# Nanobody variants against N-acetylglutamate synthase

The target is N-acetylglutamate synthase from Bacteroidota.

Target sequence: MINYNNKVFVPLSNSENGEVDLSMRFVYQQTGNIVTSTYSGGRIRAGHLIALVDEQGNLDMRYHQVNDKGEITTGICKSTPEQLPNGKIRMHEKWQWTSGDQSEGESLLEEL

Starting nanobody, numbered sequentially along the chain: QVQLVESGGGMVQPGGSLRLSCAASGFVSKNAVDSWVRRAPGKGPEWVSDIIRVVGKKYYADSVKGRFTISRDNAKNTLYLQMNSLKPEDTALYYCVKKYYSGDQFVESWGQGTQVTVSS

The two are predicted to dock like this:
């Protein structure tokens, strides 16, 4: 079971309709099968995610954040881990806004 | 799911070169990861190289760094592996692998492989 506690993830790519900027850093905390992160950067003034971790390390994630227009935006995300040969993790993410136009996107992150 | 077909394998002497191709039928997200994986006789799969289409970032196993180059032609939906300075230890069945979301399901599609044999 992957332990996400204190892992730092950096975005490699994101769909254009997302708010995440490639300069951002996500520090994950984990207690039991619950992962959380508080983050900011890009178009996001303040953000928080919570996720359930399964036995394969997949994350079933919900996020909510305040954007640069002062709006609260929310979404869901499925994150699938790929363990790289150097022991670091790449996260494959499929997300969907649950606010606004409810559009979908994808992103890739890698462990720093 | 996409179908992947490798080609370009064959027999070559040590120090030689080969270029592998992997043609894909169907399109996936630009965030997909394209990979080459090889399986030497009597061994498990060994990761060789990745490319992330959307950013062009390339990754190599230490054993092939400096000798192999991964690339992609997006118009032809084709992945390449240029293999130079080939060694007997590069002998393997080479697979094209694509990792992506199909709907809500994360999938890993594999080709059938193309044989590379490096013999003195």
């Amino acid at each position: 079971m992957i332990n996400y506690n204190n892992k730092v993830f950096v975005p490699l790519s994101n769909s254009e309709n997302g708010e995440v900027d490639l300069s951002m850093r996500f520090v994950y905390q984990q207690t039991g099968n619950i992962v959380t992160s508080t983050y900011s950067g890009g178009r996001i003034r303040a953000g928080h995610l919570i996720a359930l971790v399964d036995e394969q390390g997949n994350l079933d994630m919900r996020y909510h954040q305040v954007n640069d227009k002062g709006e609260i935006t929310t979404g869901i995300c499925k994150s699938t881990p790929e363990q790289l040969p150097n022991g670091k993790i790449r996260m494959h993410e499929k997300w969907q806004w649950t606010s606004g136009d409810q559009s979908e996107g994808e992103s890739l992150l890698e462990e720093l | 799911q996409v179908q992947l077909v490798e080609s370009g394998g064959g027999m070559v002497q040590p120090g030689g070169s080969l270029r592998l191709s992997c043609a894909a039928s169907g399109f996936v997200s630009k965030n997909a990861v394209d990979s080459w994986v090889r399986r030497a006789p009597g061994k498990g799969p060994e990761w060789v190289s990745d490319i992330i289409r959307v950013v062009g970032k390339k990754y190599y196993a230490d054993s092939v760094k400096g000798r192999f180059t991964i690339s992609r032609d997006n118009a032809k939906n084709t992945l390449y592996l240029q293999m130079n300075s080939l060694k007997p230890e590069d002998t393997a069945l080479y697979y094209c692998v694509k990792k992506y979301y199909s709907g809500d399901q994360f999938v890993e599609s594999w080709g059938q492989g193309t044989q590379v044999t490096v013999s003195s």

Every structure and binding outcome here comes from computation, not from experiment.

## CDR3 and the CDR2 contacts with charged residues

The first variant is K99Y, in CDR3. Binder K99 lies against target E82 and forms a salt bridge with it. Predicted affinity following K99Y turns out far lower than for the parent sequence, the best design so far. The variant has no reliable pose from which to read new contacts. Tyrosine is bulky and neutral, so the loss of the charge pair is a likely cause. K99 stays.

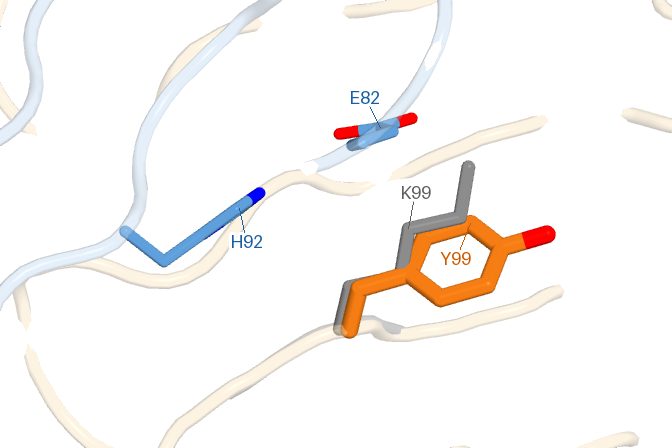
K99Y laid onto the parent's pose, with the old side chain in gray, the new one in orange, and target E82 and H92 in blue. In every panel, a dashed line is a polar contact in that particular model; some don't hold up in repeat predictions, and the text doesn't count them.

Y59Q/K99T replaces the same lysine along with binder Y59 of CDR2, which rests on target E110 and hydrogen bonds to it. Carrying both changes, the binder is predicted to be severely impaired relative to the parent sequence, and neither is kept. It cannot be placed on the target with confidence. Removing K99 may be enough to explain this, leaving the effect of Y59Q unknown.

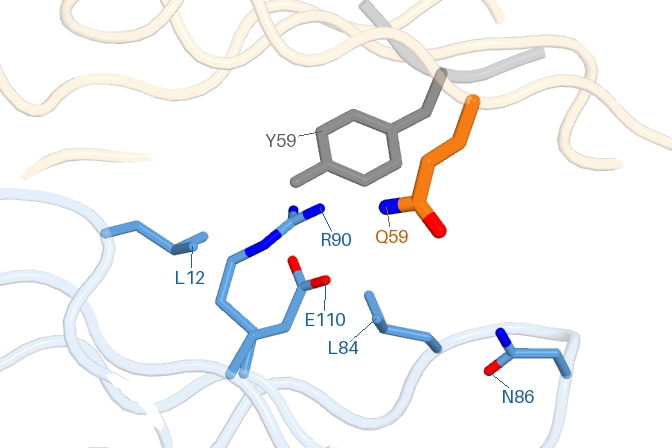
Y59Q with target L12, L84, N86, R90 and E110.

Y101W alters a CDR3 tyrosine that hydrogen bonds to target T80 and the backbone of K78 and H92, while lying against H92, E93 and K94. Should this change be made, recognition of the target is expected to improve, and the variant becomes the parent sequence. W101 gives up the hydrogen bonds but extends its packing to target K78, T80 and E106. The broader ring probably gains more by covering these strands than the hydroxyl gained by bonding to them.

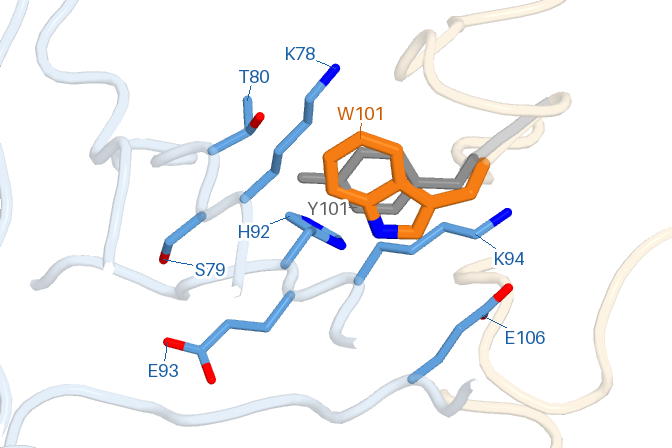
Y101W with target K78, T80, H92, E93, K94 and E106.

D50Q/W101S removes that ring together with binder D50, a CDR2 residue that forms a salt bridge with target R90 and sits near the like-charged E82. The predicted verdict on this variant is a greatly impaired binder, and the parent sequence stands. No dependable pose emerges. Losing a charge pair and a large packing surface could both contribute.

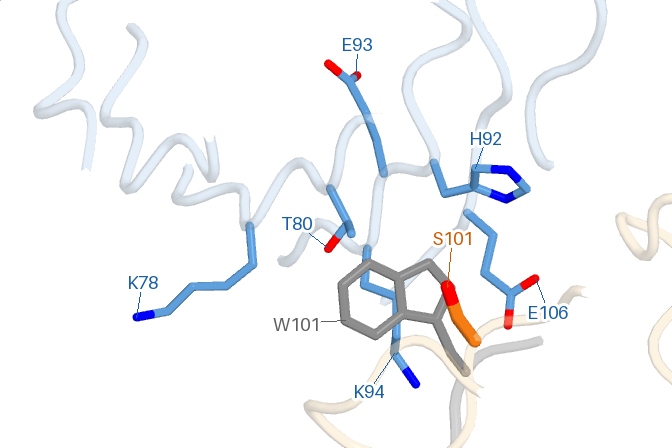
The W101S change of D50Q/W101S, with target K78, T80, H92, E93, K94 and E106.

W101S alone replaces the tryptophan that covers target K78, T80, H92, E93, K94 and E106. Its computed effect on binding is a probable impairment, so W101 stays. S101 makes only a backbone hydrogen bond to target K94. Binder N31 loses contact with target E106, and binder G103 loses its bond to target K94. Binder F106 now touches target E82, while binder K99 approaches the like-charged target R90. The ring apparently helps seat the surrounding loops, and the milder loss here suggests that D50Q added harm in the previous variant.

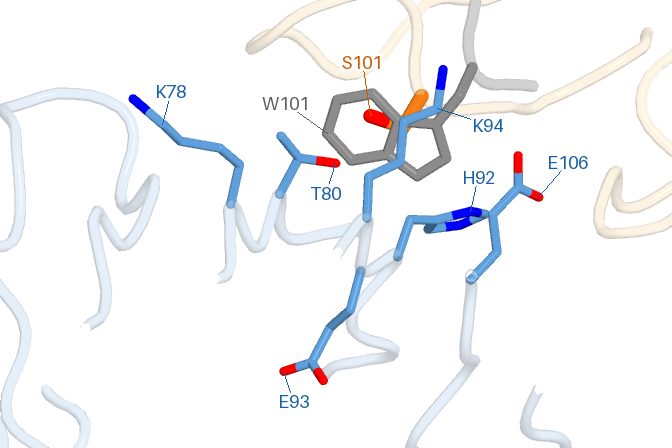
W101S with target K78, T80, H92, E93, K94 and E106.

## CDR1 and CDR3 outside the contact surface

V28T changes a CDR1 valine that has no lasting contact with the target. The modelled complex binds about as tightly as that of the parent sequence, which is retained. T28 also stays clear of the target, consistent with the neutral result, although binder N31 picks up packing against target L108.

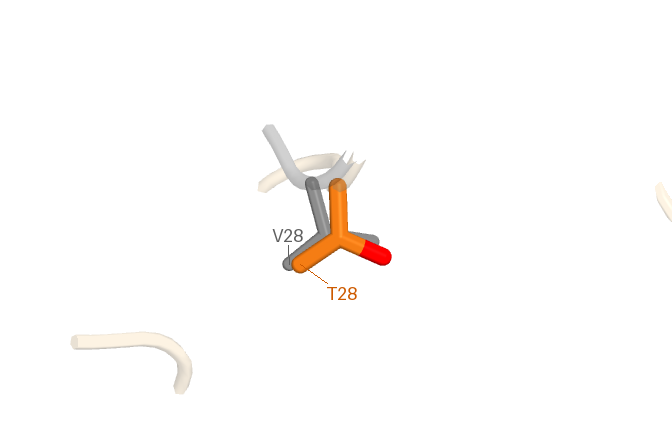
V28T, with no target residue near enough to draw.

V28T/E108V adds a change at binder E108 in CDR3, another residue without a stable target contact. Predicted affinity following this pair turns out higher, and both changes enter the parent sequence. Neither new residue engages the target, so the contacts do not explain the gain. Since V28T alone is neutral, E108V is the likely source, either by itself or in combination with T28.

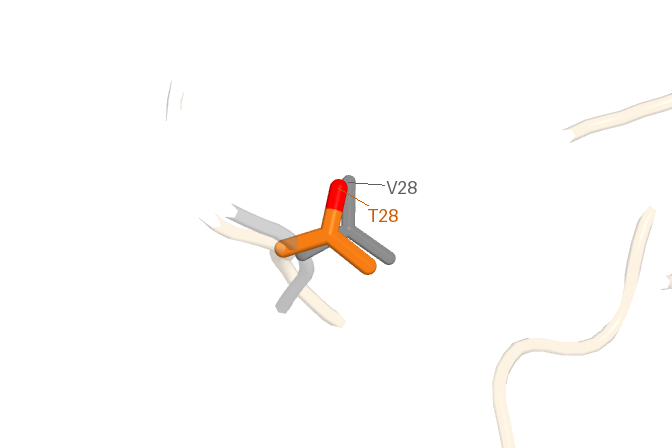
The V28T change of V28T/E108V, with no target residue in drawing range.

## The loops over the target's strands

I52W enlarges a CDR2 residue that only grazes target L12, R90, L108 and E110. Carrying it, the binder is predicted to bind far more weakly than the parent sequence, so I52 stays. W52 presses against all of those residues and binder N31 gains a hydrogen bond to the backbone of target E106, but binder V33 loses contact with target R90. The ring may crowd the area around R90, which would make the added contact costly.

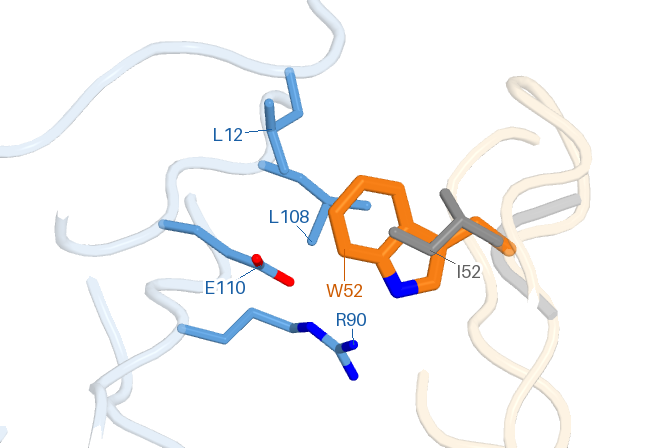
I52W with target L12, R90, L108 and E110.

N31D/D50I changes binder N31, which hydrogen bonds to target S13 and lies against E106 and L108, and binder D50, the partner of target R90. Should both changes be made, recognition is predicted to deteriorate sharply, and neither is adopted. The pose is too uncertain to interpret. An aspartate near target E106 could be repelled, and isoleucine cannot pair with arginine, but these effects cannot be separated.

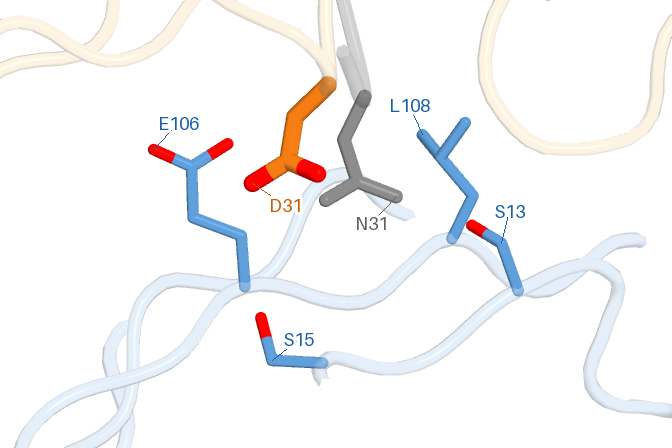
N31D laid onto the parent's pose, with target S13, S15, E106 and L108.

G103D/F106Q alters CDR3, where the backbone of G103 hydrogen bonds to target K94 and binder F106 rests on target T80 and H92. The computed verdict is a much weaker binder, and the parent sequence is unchanged. D103 keeps the backbone bond, while Q106 keeps both neighbors and adds a hydrogen bond to target H92. An amide may be a poor substitute for an aromatic face here, though this variant alone cannot assign the loss.

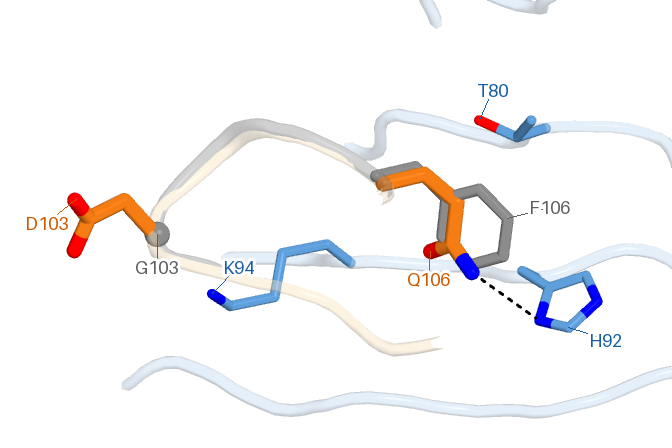
G103D and F106Q with target T80, H92 and K94.

K58T changes a CDR2 lysine that makes no persistent contact with the target. For predicted binding it is a probable wash, and K58 is retained. T58 is equally uninvolved, which suggests that the charge at this position matters little.

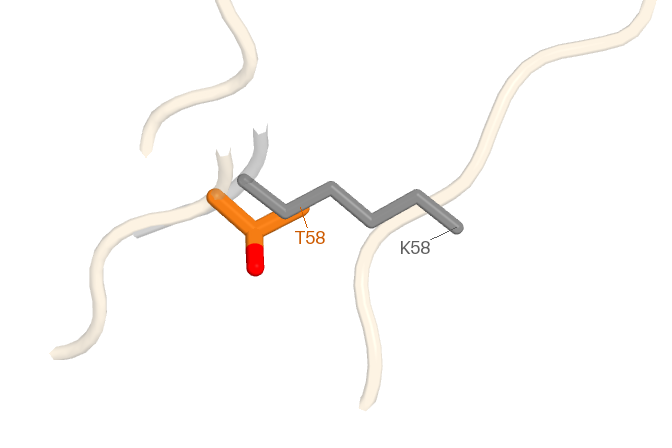
K58T, with no target residue close enough to show.

N31F replaces the CDR1 asparagine that bonds to target S13 and touches E106 and L108. The modelled complex with this variant binds more tightly, and it becomes the parent sequence. F31 loses the hydrogen bond but lies across target S13, N14, S15, E106, S107 and L108. As at binder position 101, wider coverage by a ring seems to outweigh a polar bond. Even polar residues offer backbone and aliphatic carbons for packing.

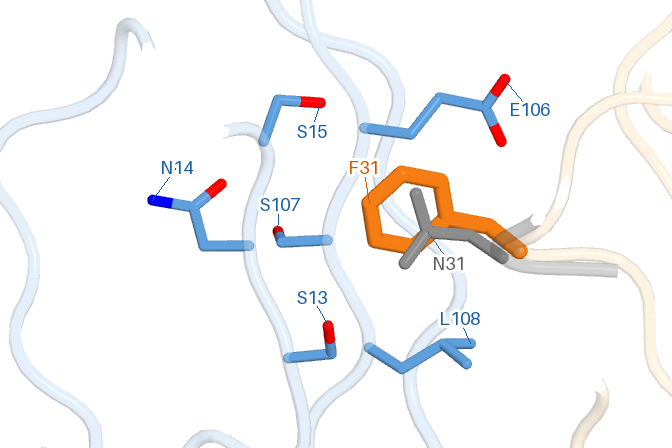
N31F with target S13, N14, S15, E106, S107 and L108.

## CDR2 and the tip of CDR3

I52P/D104S changes two lightly engaged residues: binder I52 brushes target L12, R90, L108 and E110, and binder D104 just reaches target K78 and K94. Predicted affinity following the pair turns out lower, and it is not carried forward. P52 rests on target L108, S104 makes a backbone hydrogen bond to target K78, and binder V55 settles against target L12. However, binder F31 loses target L108 and binder W101 loses target T80. Proline might reshape CDR2, but either change could be responsible.

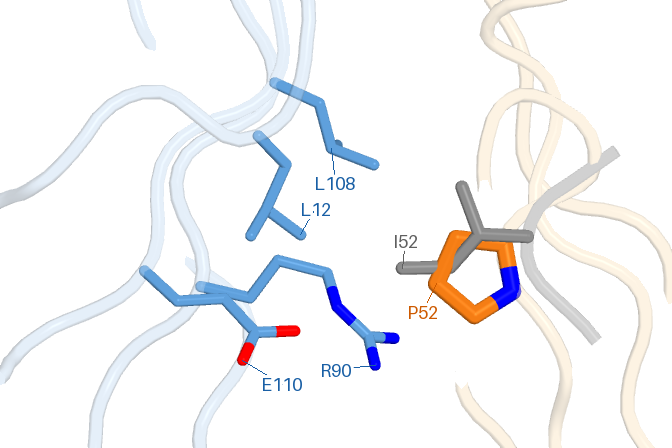
I52P with target L12, R90, L108 and E110.

I52V/V55D shortens the same isoleucine and puts a charge at binder V55, which skims target L12 and S13. Carrying these changes, the binder is impaired in predicted binding, so the parent sequence stands. V52 no longer reaches target E110, D55 grazes only target L12, and binder W101 loses target T80. A carboxylate beside leucine may be unfavorable, as may the smaller side chain at 52, but neither is tested alone.

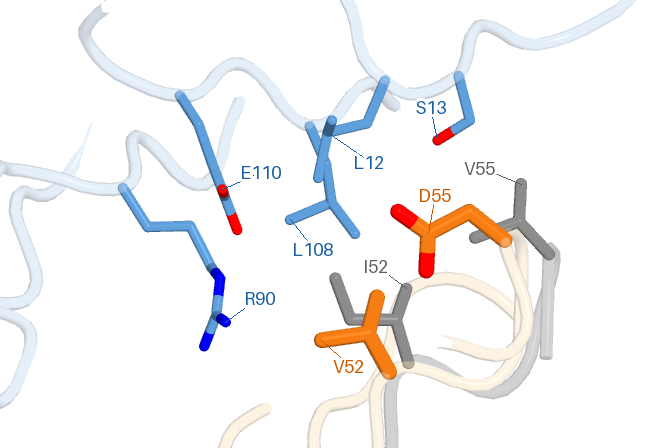
I52V and V55D with target L12, S13, R90, L108 and E110.

G103D alone adds a side chain to the glycine whose backbone bonds to target K94. Should it be made, recognition is expected to continue essentially unaltered, and G103 is retained. The backbone bond survives, with no salt bridge to the lysine. Binder W101 loses target T80 here too, so that contact seems dispensable. The result points to F106Q as the main liability in G103D/F106Q, although the parent sequence has since gained F31.

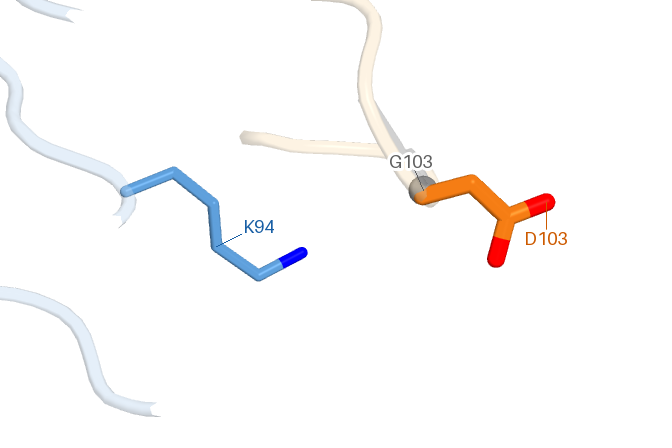
G103D with target K94.

D50N neutralizes the binder aspartate that pairs with target R90 and lies near target E82. The predicted verdict is a severely impaired binder, and D50 stays. N50 makes a hydrogen bond to R90 in place of the salt bridge, and binder W101 again loses target T80. Because asparagine nearly preserves the shape, the charge is probably what matters, outweighing any relief of repulsion from E82. The large losses in the variants containing D50Q and D50I fit this reading.

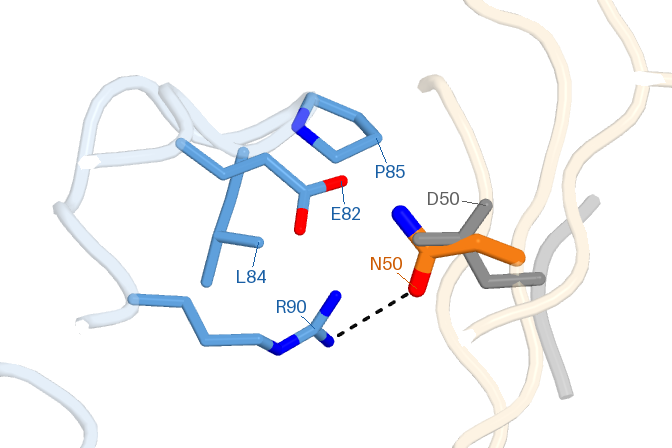
D50N with target E82, L84, P85 and R90.

## The whole interface

The best design carries V28T/N31F/Y101W/E108V. It is predicted to bind far better than the starting nanobody, with a confidently modelled interface.

Final sequence: QVQLVESGGGMVQPGGSLRLSCAASGFTSKFAVDSWVRRAPGKGPEWVSDIIRVVGKKYYADSVKGRFTISRDNAKNTLYLQMNSLKPEDTALYYCVKKYWSGDQFVVSWGQGTQVTVSS

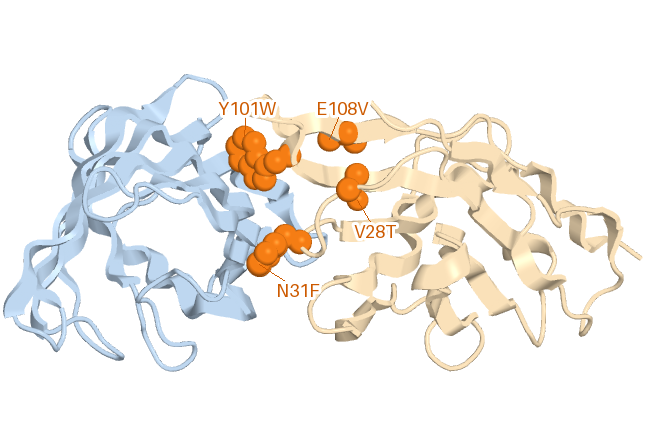
The final complex, with the target in pale blue, the binder in pale orange, and side chains that differ from the start as orange spheres.

The predictions favor broad aromatic side chains over the target's strands: tryptophan at binder 101 across target H92 to K94, phenylalanine at binder 31 spanning target S13 to S15 and E106 to L108, and probably phenylalanine at binder 106 on target T80 and H92. They also favor complementary charges, with binder D50 against target R90 and binder K99 against target E82. Away from the contacts, valine appears preferable to glutamate at binder 108. Binder S29, V33, W47, V54 and Y59 also touch the target, but none is varied alone.

The changes to avoid are those that neutralize either salt bridge, trade the rings for smaller polar groups, or put a bulky ring at binder 52, where no tested variant beats isoleucine. K58T and G103D are tolerated without predicted benefit.